Side-chain changes in a minibinder against lumazine synthase

The target was 6,7-dimethyl-8-ribityllumazine synthase.

Target sequence: MISKKIIEHKKLNGNKLRIGIVKAQWNNSITDNLLAGCLKSLSNAGVNKKNIFVLEVPGSFELPFSAQKIIKEKRVDVVIVLGCLIKGETRHDEYIAQAVSQGIMRLGLETGVPVIFGVLTCQIEKQAIDRSVGENNHGYFWGEAGVAMGLLKKNKT

Starting binder sequence: MLSEKEADKLFKAFMKYMAKKFGGYSKDPDDKDLADRYVESQYYTFSEAFKGYYDPDLLKELLKMIFE

A model of the two together, with the target as the first chain:
Amino acid sequence: MISKKIIEHKKLNGNKLRIGIVKAQWNNSITDNLLAGCLKSLSNAGVNKKNIFVLEVPGSFELPFSAQKIIKEKRVDVVIVLGCLIKGETRHDEYIAQAVSQGIMRLGLETGVPVIFGVLTCQIEKQAIDRSVGENNHGYFWGEAGVAMGLLKKNKT
Amino acid sequence: MLSEKEADKLFKAFMKYMAKKFGGYSKDPDDKDLADRYVESQYYTFSEAFKGYYDPDLLKELLKMIFE
């Protein structure tokens, strides 16, 4: 029998959070599912729709720049970037994943605003689909991570 | 190219720096819970993006920023 600890987390209340979301259009059926999961977790945490700011960009490469733009323009407590890269769709998928992950890491360090890295980097499309639907929708988990870091940021007020 | 262990070290150090910057993850059990949720969610995502796709000079620079 496989033994795995079940971590019970307290309910979070995000009703005062301002949340930015940047969604890539590349692999849009998958990234739309990620966005839906993300919005569901934000709603479940009591985040007000008026305080959710969504921006769409062509691909994952544009995510760090647009996250920085939302930080500057909307005074958000957290940004969630959503994207999907599947190996072999272009010769540049590997470089894009590296550039975006490092760009998001740098942006959080430089601005002091948490940025949730919500980019699937998968070997095949089935993996990306499996991680964007149902109970395994990673967008939902990334929404929860966004609420958690937004609250942590606000606790400094 | 970062090994899985090196990528994990970078990510965990980055997460600890972010938690410290936002004011006292270790001072309040609720703040620790918030930070732990973030780390648990983000460790996997960053770890997958770093496998086989890294600029070694950039990653060394990030590690220095986080640990120093």
């Amino acid at each position: 029998m496989i033994s795995k600890k079940i971590i019970e987390h307290k309910k979070l209340n995000g009703n005062k959070l301002r949340i930015g979301i940047v969604k890539a259009q590349w692999n849009n059926s998958i990234t739309d599912n990620l966005l839906a999961g993300c919005l569901k977790s934000l709603s479940n945490a009591g985040v007000n729709k008026k305080n959710i700011f969504v921006l769409e960009v062509p691909g994952s490469f544009e995510l760090p720049f647009s996250a920085q733009k939302i930080i500057k323009e909307k005074r958000v407590d957290v940004v969630i970037v959503l994207g999907c890269l599947i190996k072999g769709e272009t010769r540049h998928d590997e470089y894009i994943a590296q550039a975006v992950s490092q760009g998001i890491m740098r942006l959080g360090l430089e601005t002091g605003v948490p940025v949730i890295f919500g980019v699937l980097t998968c070997q095949i499309e089935k993996q990306a689909i499996d991680r964007s639907v149902g109970e395994n929708n990673h967008g939902y988990f990334w929404g929860e991570a966004g609420v958690a870091m937004g609250l942590l940021k606000k606790n400094k007020t | 190219m970062l090994s899985e262990k090196e990528a994990d070290k970078l990510f965990k150090a980055f997460m600890k720096y972010m938690a410290k910057k936002f004011g006292g993850y270790s001072k309040d059990p609720d703040d620790k819970d918030l930070a732990d949720r973030y780390v648990e969610s983000q460790y996997y995502t960053f770890s997958e993006a770093f496998k086989g796709y890294y600029d070694p000079d950039l990653l060394k620079e990030l590690l220095k920023m986080i640990f120093e």

All structures and outcomes described here were computed, and none was measured experimentally.

The first design, D55N, was predicted to bind about as well as the starting binder, which remained the incumbent. Binder Asp55, in a loop, only grazed target Gln98 and Gln102, and the asparagine grazed Gln98. Its charge apparently mattered little here.

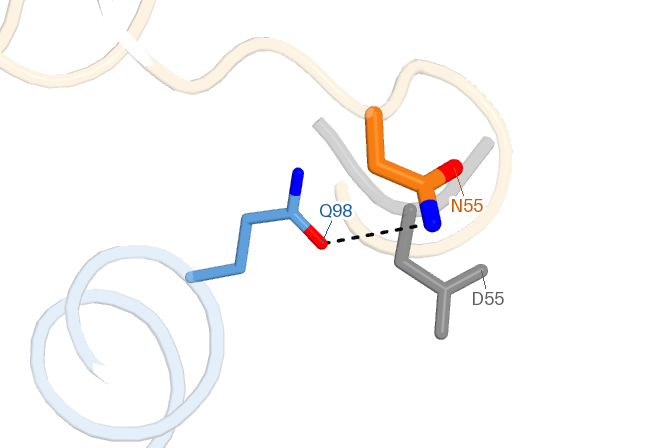
D55N near target Gln98, with the old binder overlaid on the new pose, the old side chain gray, the new one orange and target residues blue. Throughout, dashed lines are the polar contacts of just the one model drawn; some don't hold up in repeat predictions, and the text doesn't count them.

R37W was predicted to bind worse and was dropped. Arg37, in the binder's second helix, had hydrogen-bonded to target His9 and lain against His9, Leu12 and Ala148. The tryptophan design could not be placed reliably, so a poor fit of the rigid ring is only an inference.

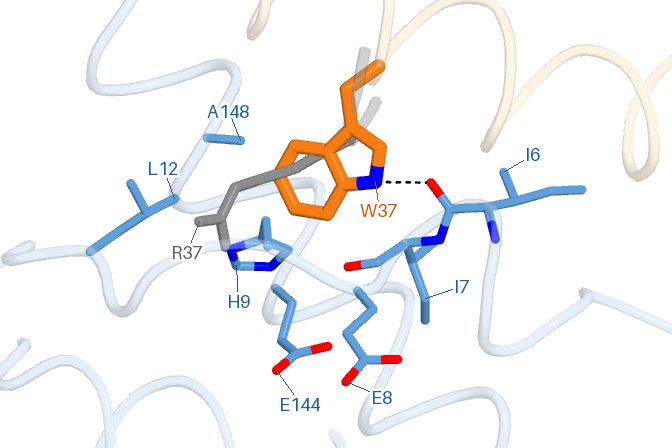
R37W with target His9, Leu12, Glu144 and Ala148.

R37Y was also computed to be unfavorable and was discarded. Its placement was again uncertain, suggesting that even a smaller aromatic ring could not replace the flexible arginine beside target His9.

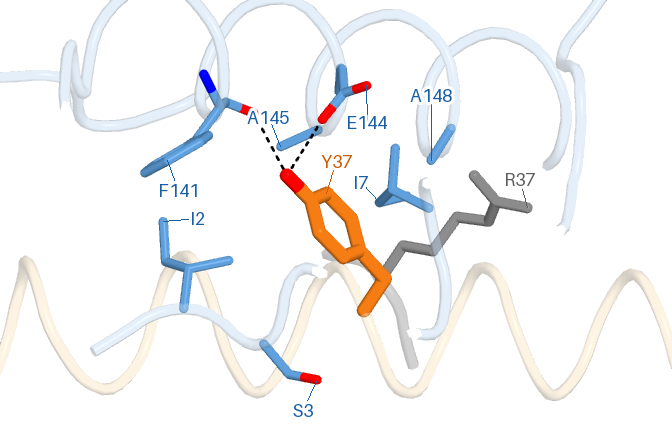
R37Y with target Phe141, Glu144, Ala145 and Ala148.

D31E/R37I/F50I left predicted binding essentially unchanged, and the incumbent stood. In the binder's second helix, Ile37 gave up the hydrogen bond but nestled against target His9, Leu12, Glu144 and Ala148. Binder Glu31 kept target Leu152 but lost the bond to Asn155, while binder Ile50 met target Ser101 instead of Gln102 and Met105. Gains and losses may have canceled.

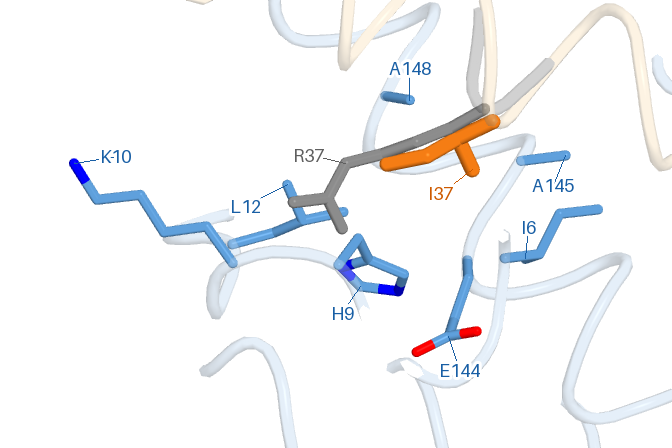
R37I with target His9, Leu12, Glu144 and Ala148.

M18L/R37A was predicted to bind worse and was not kept. Met18, in the binder's first helix, had rested on target Gly108 and Leu109. Alanine at binder position 37 may have been too small to cover target Leu12 and Ala148, but the pose was unreliable and neither change could be blamed alone.

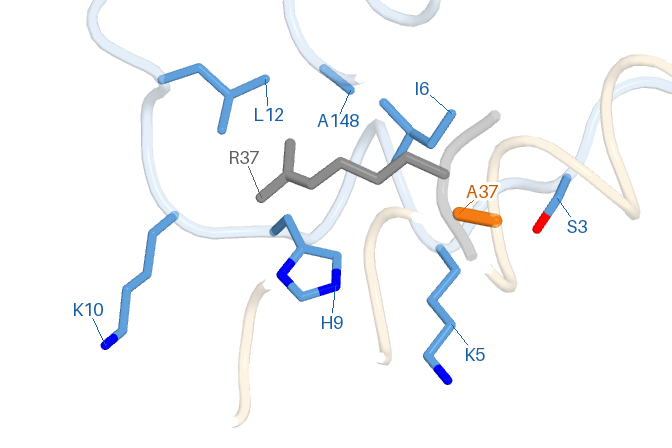
R37A with target His9, Leu12 and Ala148.

A35F was predicted to bind far better and became the incumbent. Ala35, in the binder's second helix, had scarcely reached target Leu152, whereas phenylalanine lay against both Met149 and Leu152. Covering these hydrophobic side chains probably explained the gain. Elsewhere, binder Asp55 formed a salt bridge with target Arg106, and binder Phe14 and Met18 slipped off target Leu109.

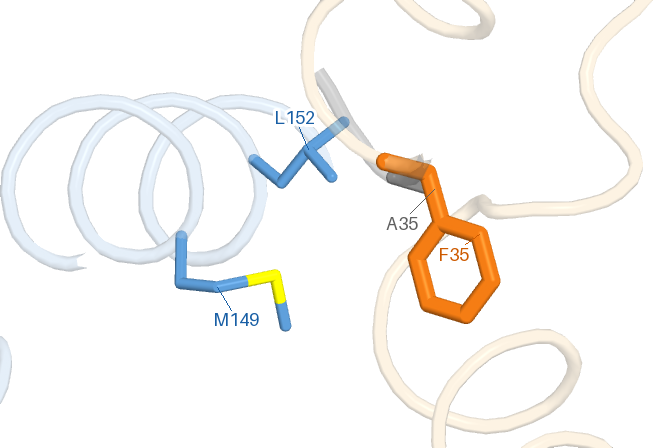
A35F with target Met149 and Leu152.

K21Y/E61Y was computed to be unfavorable and was set aside. Position 21, in the binder's first helix, made only glancing contact with either side chain. In its third helix, Glu61 had paired with target Arg106, while Tyr61 merely brushed target Gln102. The lost salt bridge was a plausible, though not isolated, cause.

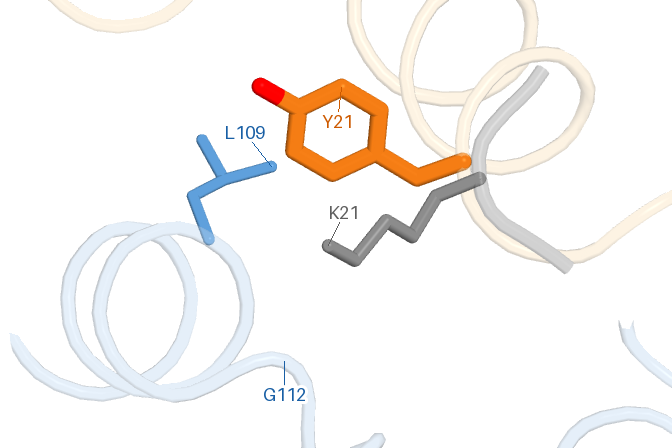
K21Y with target Leu109 and Gly112.

Y17S/D31E was predicted to bind better and was carried forward. Binder Ser17 still touched target Leu109, and binder Glu31 retained the aspartate's contacts with target Leu152 and Asn155. Around them, binder Phe14 and Met18 returned to target Leu109, and binder Lys21 hydrogen-bonded to its backbone. Removing the bulky tyrosine may have let the first helix settle, although the changes were not tested separately.

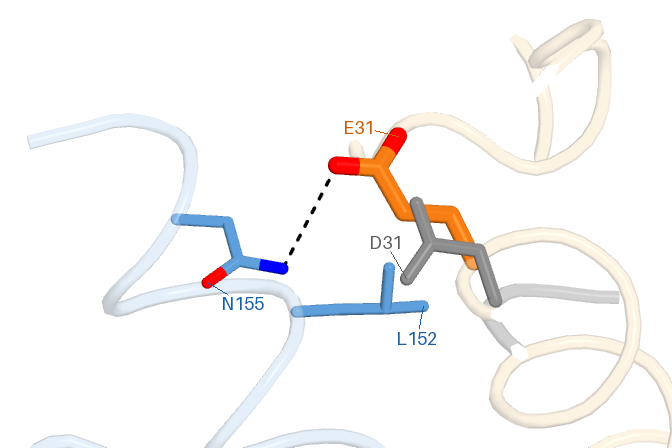
D31E with target Leu152 and Asn155.

For F22M, predicted binding was far worse, and the incumbent was retained. Phe22, in the binder's first helix, had covered target Gly112, Val113, Pro114 and Met149. Methionine kept only Pro114 of these and turned toward Leu152 and Lys153. A flat ring seemed to suit this patch better in this design.

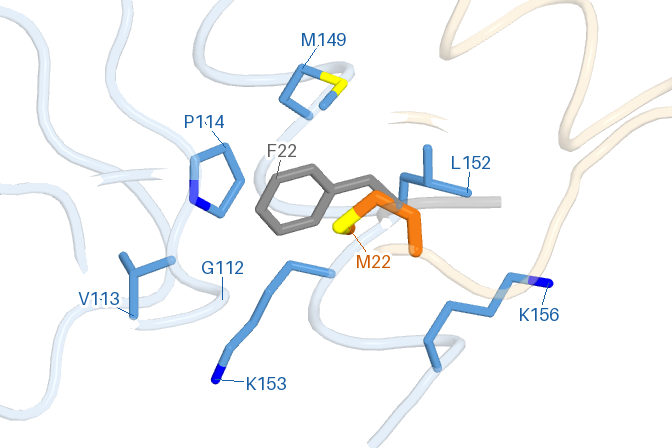
F22M with target Gly112, Val113, Pro114, Met149, Leu152 and Lys153.

Y44E/G52F, both in the binder's second helix, was computed to be favorable and became the incumbent. Tyr44 had made no lasting contact, but glutamate formed a salt bridge with target Arg131, hydrogen-bonded to His138 and touched Ile2. Binder Gly52 had only skimmed target Glu94, whereas phenylalanine reached Lys87, Asp93, Glu94, Ala97 and Thr121. The complementary charge, the added surface or both could have helped.

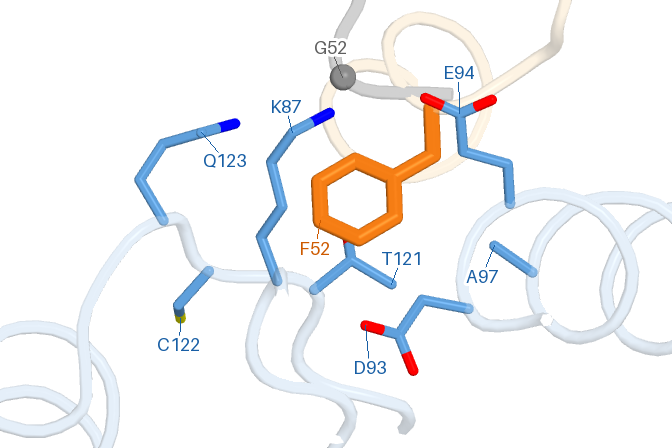
G52F with target Lys87, Asp93, Glu94, Ala97 and Thr121.

F22M/F67M was computed to be neutral and was not adopted. Position 67, in the binder's third helix, stayed clear of the target. Binder Met22 again left target Gly112 and Val113, but this time kept Met149, while binder Met18 and Lys21 picked up target Gly108 and Gly112, respectively. This may have compensated, so the predicted cost of losing Phe22 appeared to depend on context.

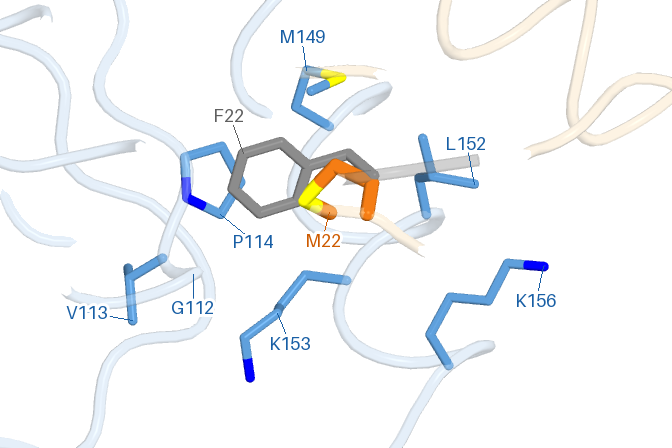
F22M with target Pro114, Met149, Leu152 and Lys153.

E40Y/Y54N made no clear difference to predicted binding, and the incumbent stayed. Glu40, in the binder's second helix, had brushed target Ile2 and Lys4, and tyrosine found no stable partner. Binder loop residue 54 grazed target Glu94 before and after. Both positions seemed peripheral in this pose.

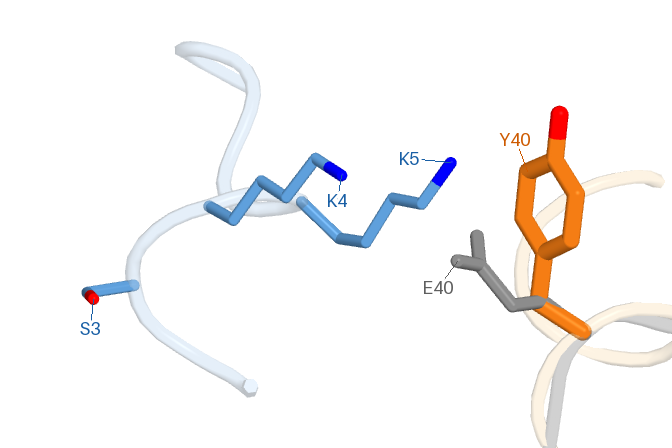
E40Y with target Ser3, Lys4 and Lys5.

Y38S/E40T was predicted to bind far worse and was rejected. Tyr38, in the binder's second helix, had rested on target Ile116 and Met149, a hydrophobic surface that serine could hardly cover. With binder position 40 making so little contact, losing the ring was the likelier cause, but the changes came together and the new pose was uncertain.

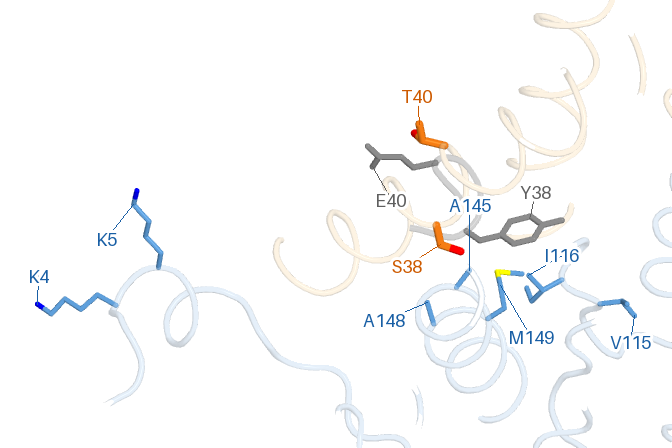
Y38S/E40T with target Lys4, Lys5, Ile116 and Met149.

K21R/E40M was predicted to bind about as well as the incumbent, which was kept. Like lysine, binder Arg21 lay along target Leu109 and hydrogen-bonded to its backbone, and it added a backbone hydrogen bond with target Lys156. Binder Met40 found no lasting contact. Either long, basic side chain appeared to serve at position 21.

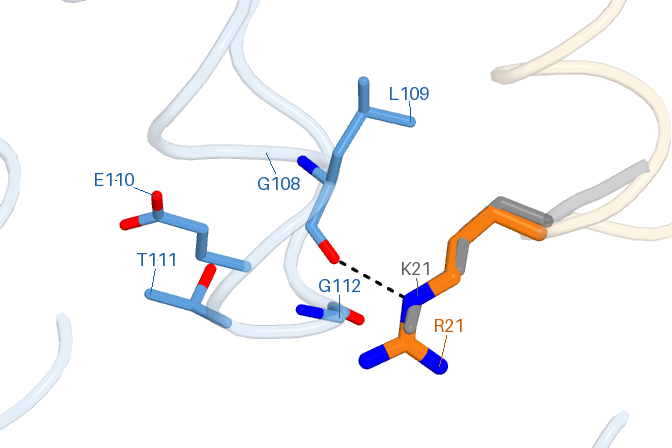
K21R with target Gly108, Leu109 and Gly112.

R37I/F46L/L62M was computed to be favorable and replaced the incumbent. Binder Ile37 lost the arginine's hydrogen bond, by then to the backbone of target Lys10, but added His9 and Glu144 to its contacts with Leu12 and Ala148. Leu46, in the binder's second helix, kept target Phe117 but released Ser101 and Met105. In the third helix, Met62 reached target Gln102 and Met105, where leucine had made no steady contact. Nonpolar packing seemed to have been usefully redistributed, though no single change could be credited.

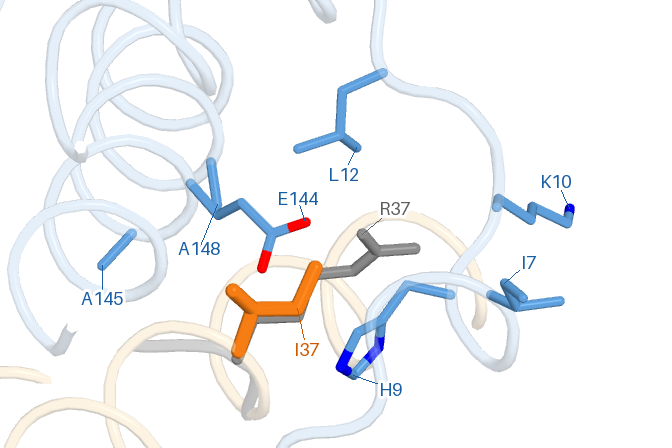
R37I with target His9, Leu12, Glu144 and Ala148.

K21A/Y53F was predicted to bind far worse and was discarded. Binder Ala21 lost the hydrogen bond to target Leu109 and nearly all contact with it. Tyr53, in the binder's second helix, had touched target Glu94, Ala97 and Thr121, with a backbone hydrogen bond to Gln98. Phenylalanine shifted toward Lys87 and Asp93, giving up Thr121 and Gln98. The salt bridge from binder Glu44 to target Arg131 also disappeared, suggesting a wider disturbance that either change could have caused.

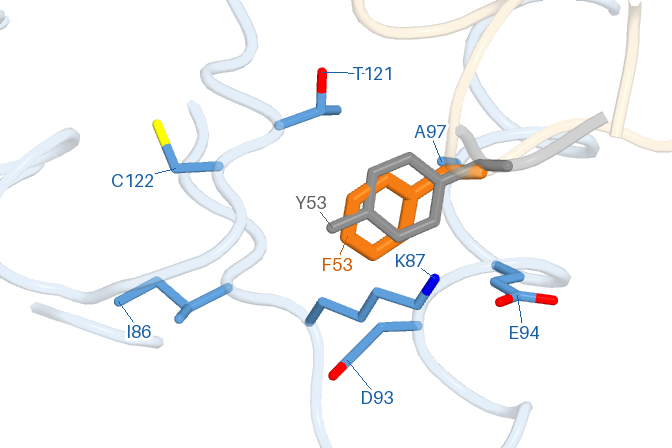
Y53F with target Lys87, Asp93, Glu94, Ala97 and Thr121.

The best design overall carried Y17S/D31E/A35F/R37I/Y44E/F46L/G52F/L62M. It was predicted to bind far better than the starting binder, with a confidently modeled interface.

Final binder sequence: MLSEKEADKLFKAFMKSMAKKFGGYSKDPDEKDLFDIYVESQYETLSEAFKFYYDPDLLKEMLKMIFE

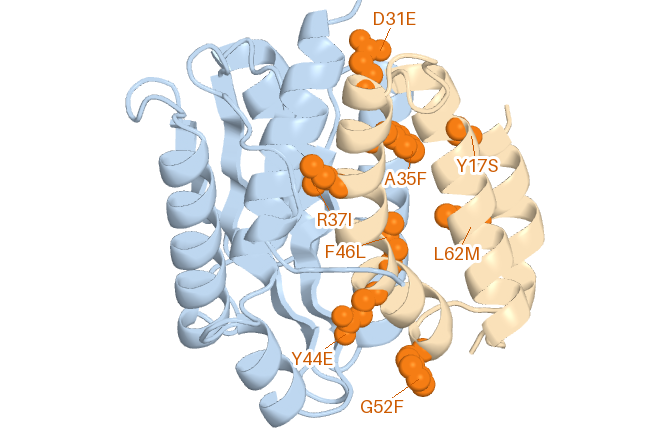
The final complex, with the target pale blue, the binder pale orange and side chains that differ from the start as orange spheres.

The predictions favored aromatic side chains at binder positions 22, 35 and 38, covering the hydrophobic target surface formed by Pro114, Ile116, Met149 and Leu152. Phe35 gave the clearest single gain. Nonpolar binder residues also covered target Leu109 (Phe14 and Met18), Met105 (Phe14, Phe50 and Met62) and Phe117 (Leu46), while a small serine sufficed at binder position 17. Polar contacts in the favored designs came from a long, basic residue at binder position 21, reaching the backbone of target Leu109, and from binder Glu44, facing target Arg131 and His138. Tyrosine at binder position 53 and phenylalanine at 52 accompanied them, although the latter touched only target Gln123 in the final model. Binder position 37 accepted arginine or isoleucine beside target Leu12 and Ala148.

The predictions argued against aromatic rings at binder position 37 and, depending on context, methionine at 22. On the weaker evidence of combined changes, they also disfavored very small side chains at binder positions 21, 37 and 38, tyrosine at 61 and phenylalanine at 53. Changes at binder positions 40, 54, 55 and 67 brought no evident benefit.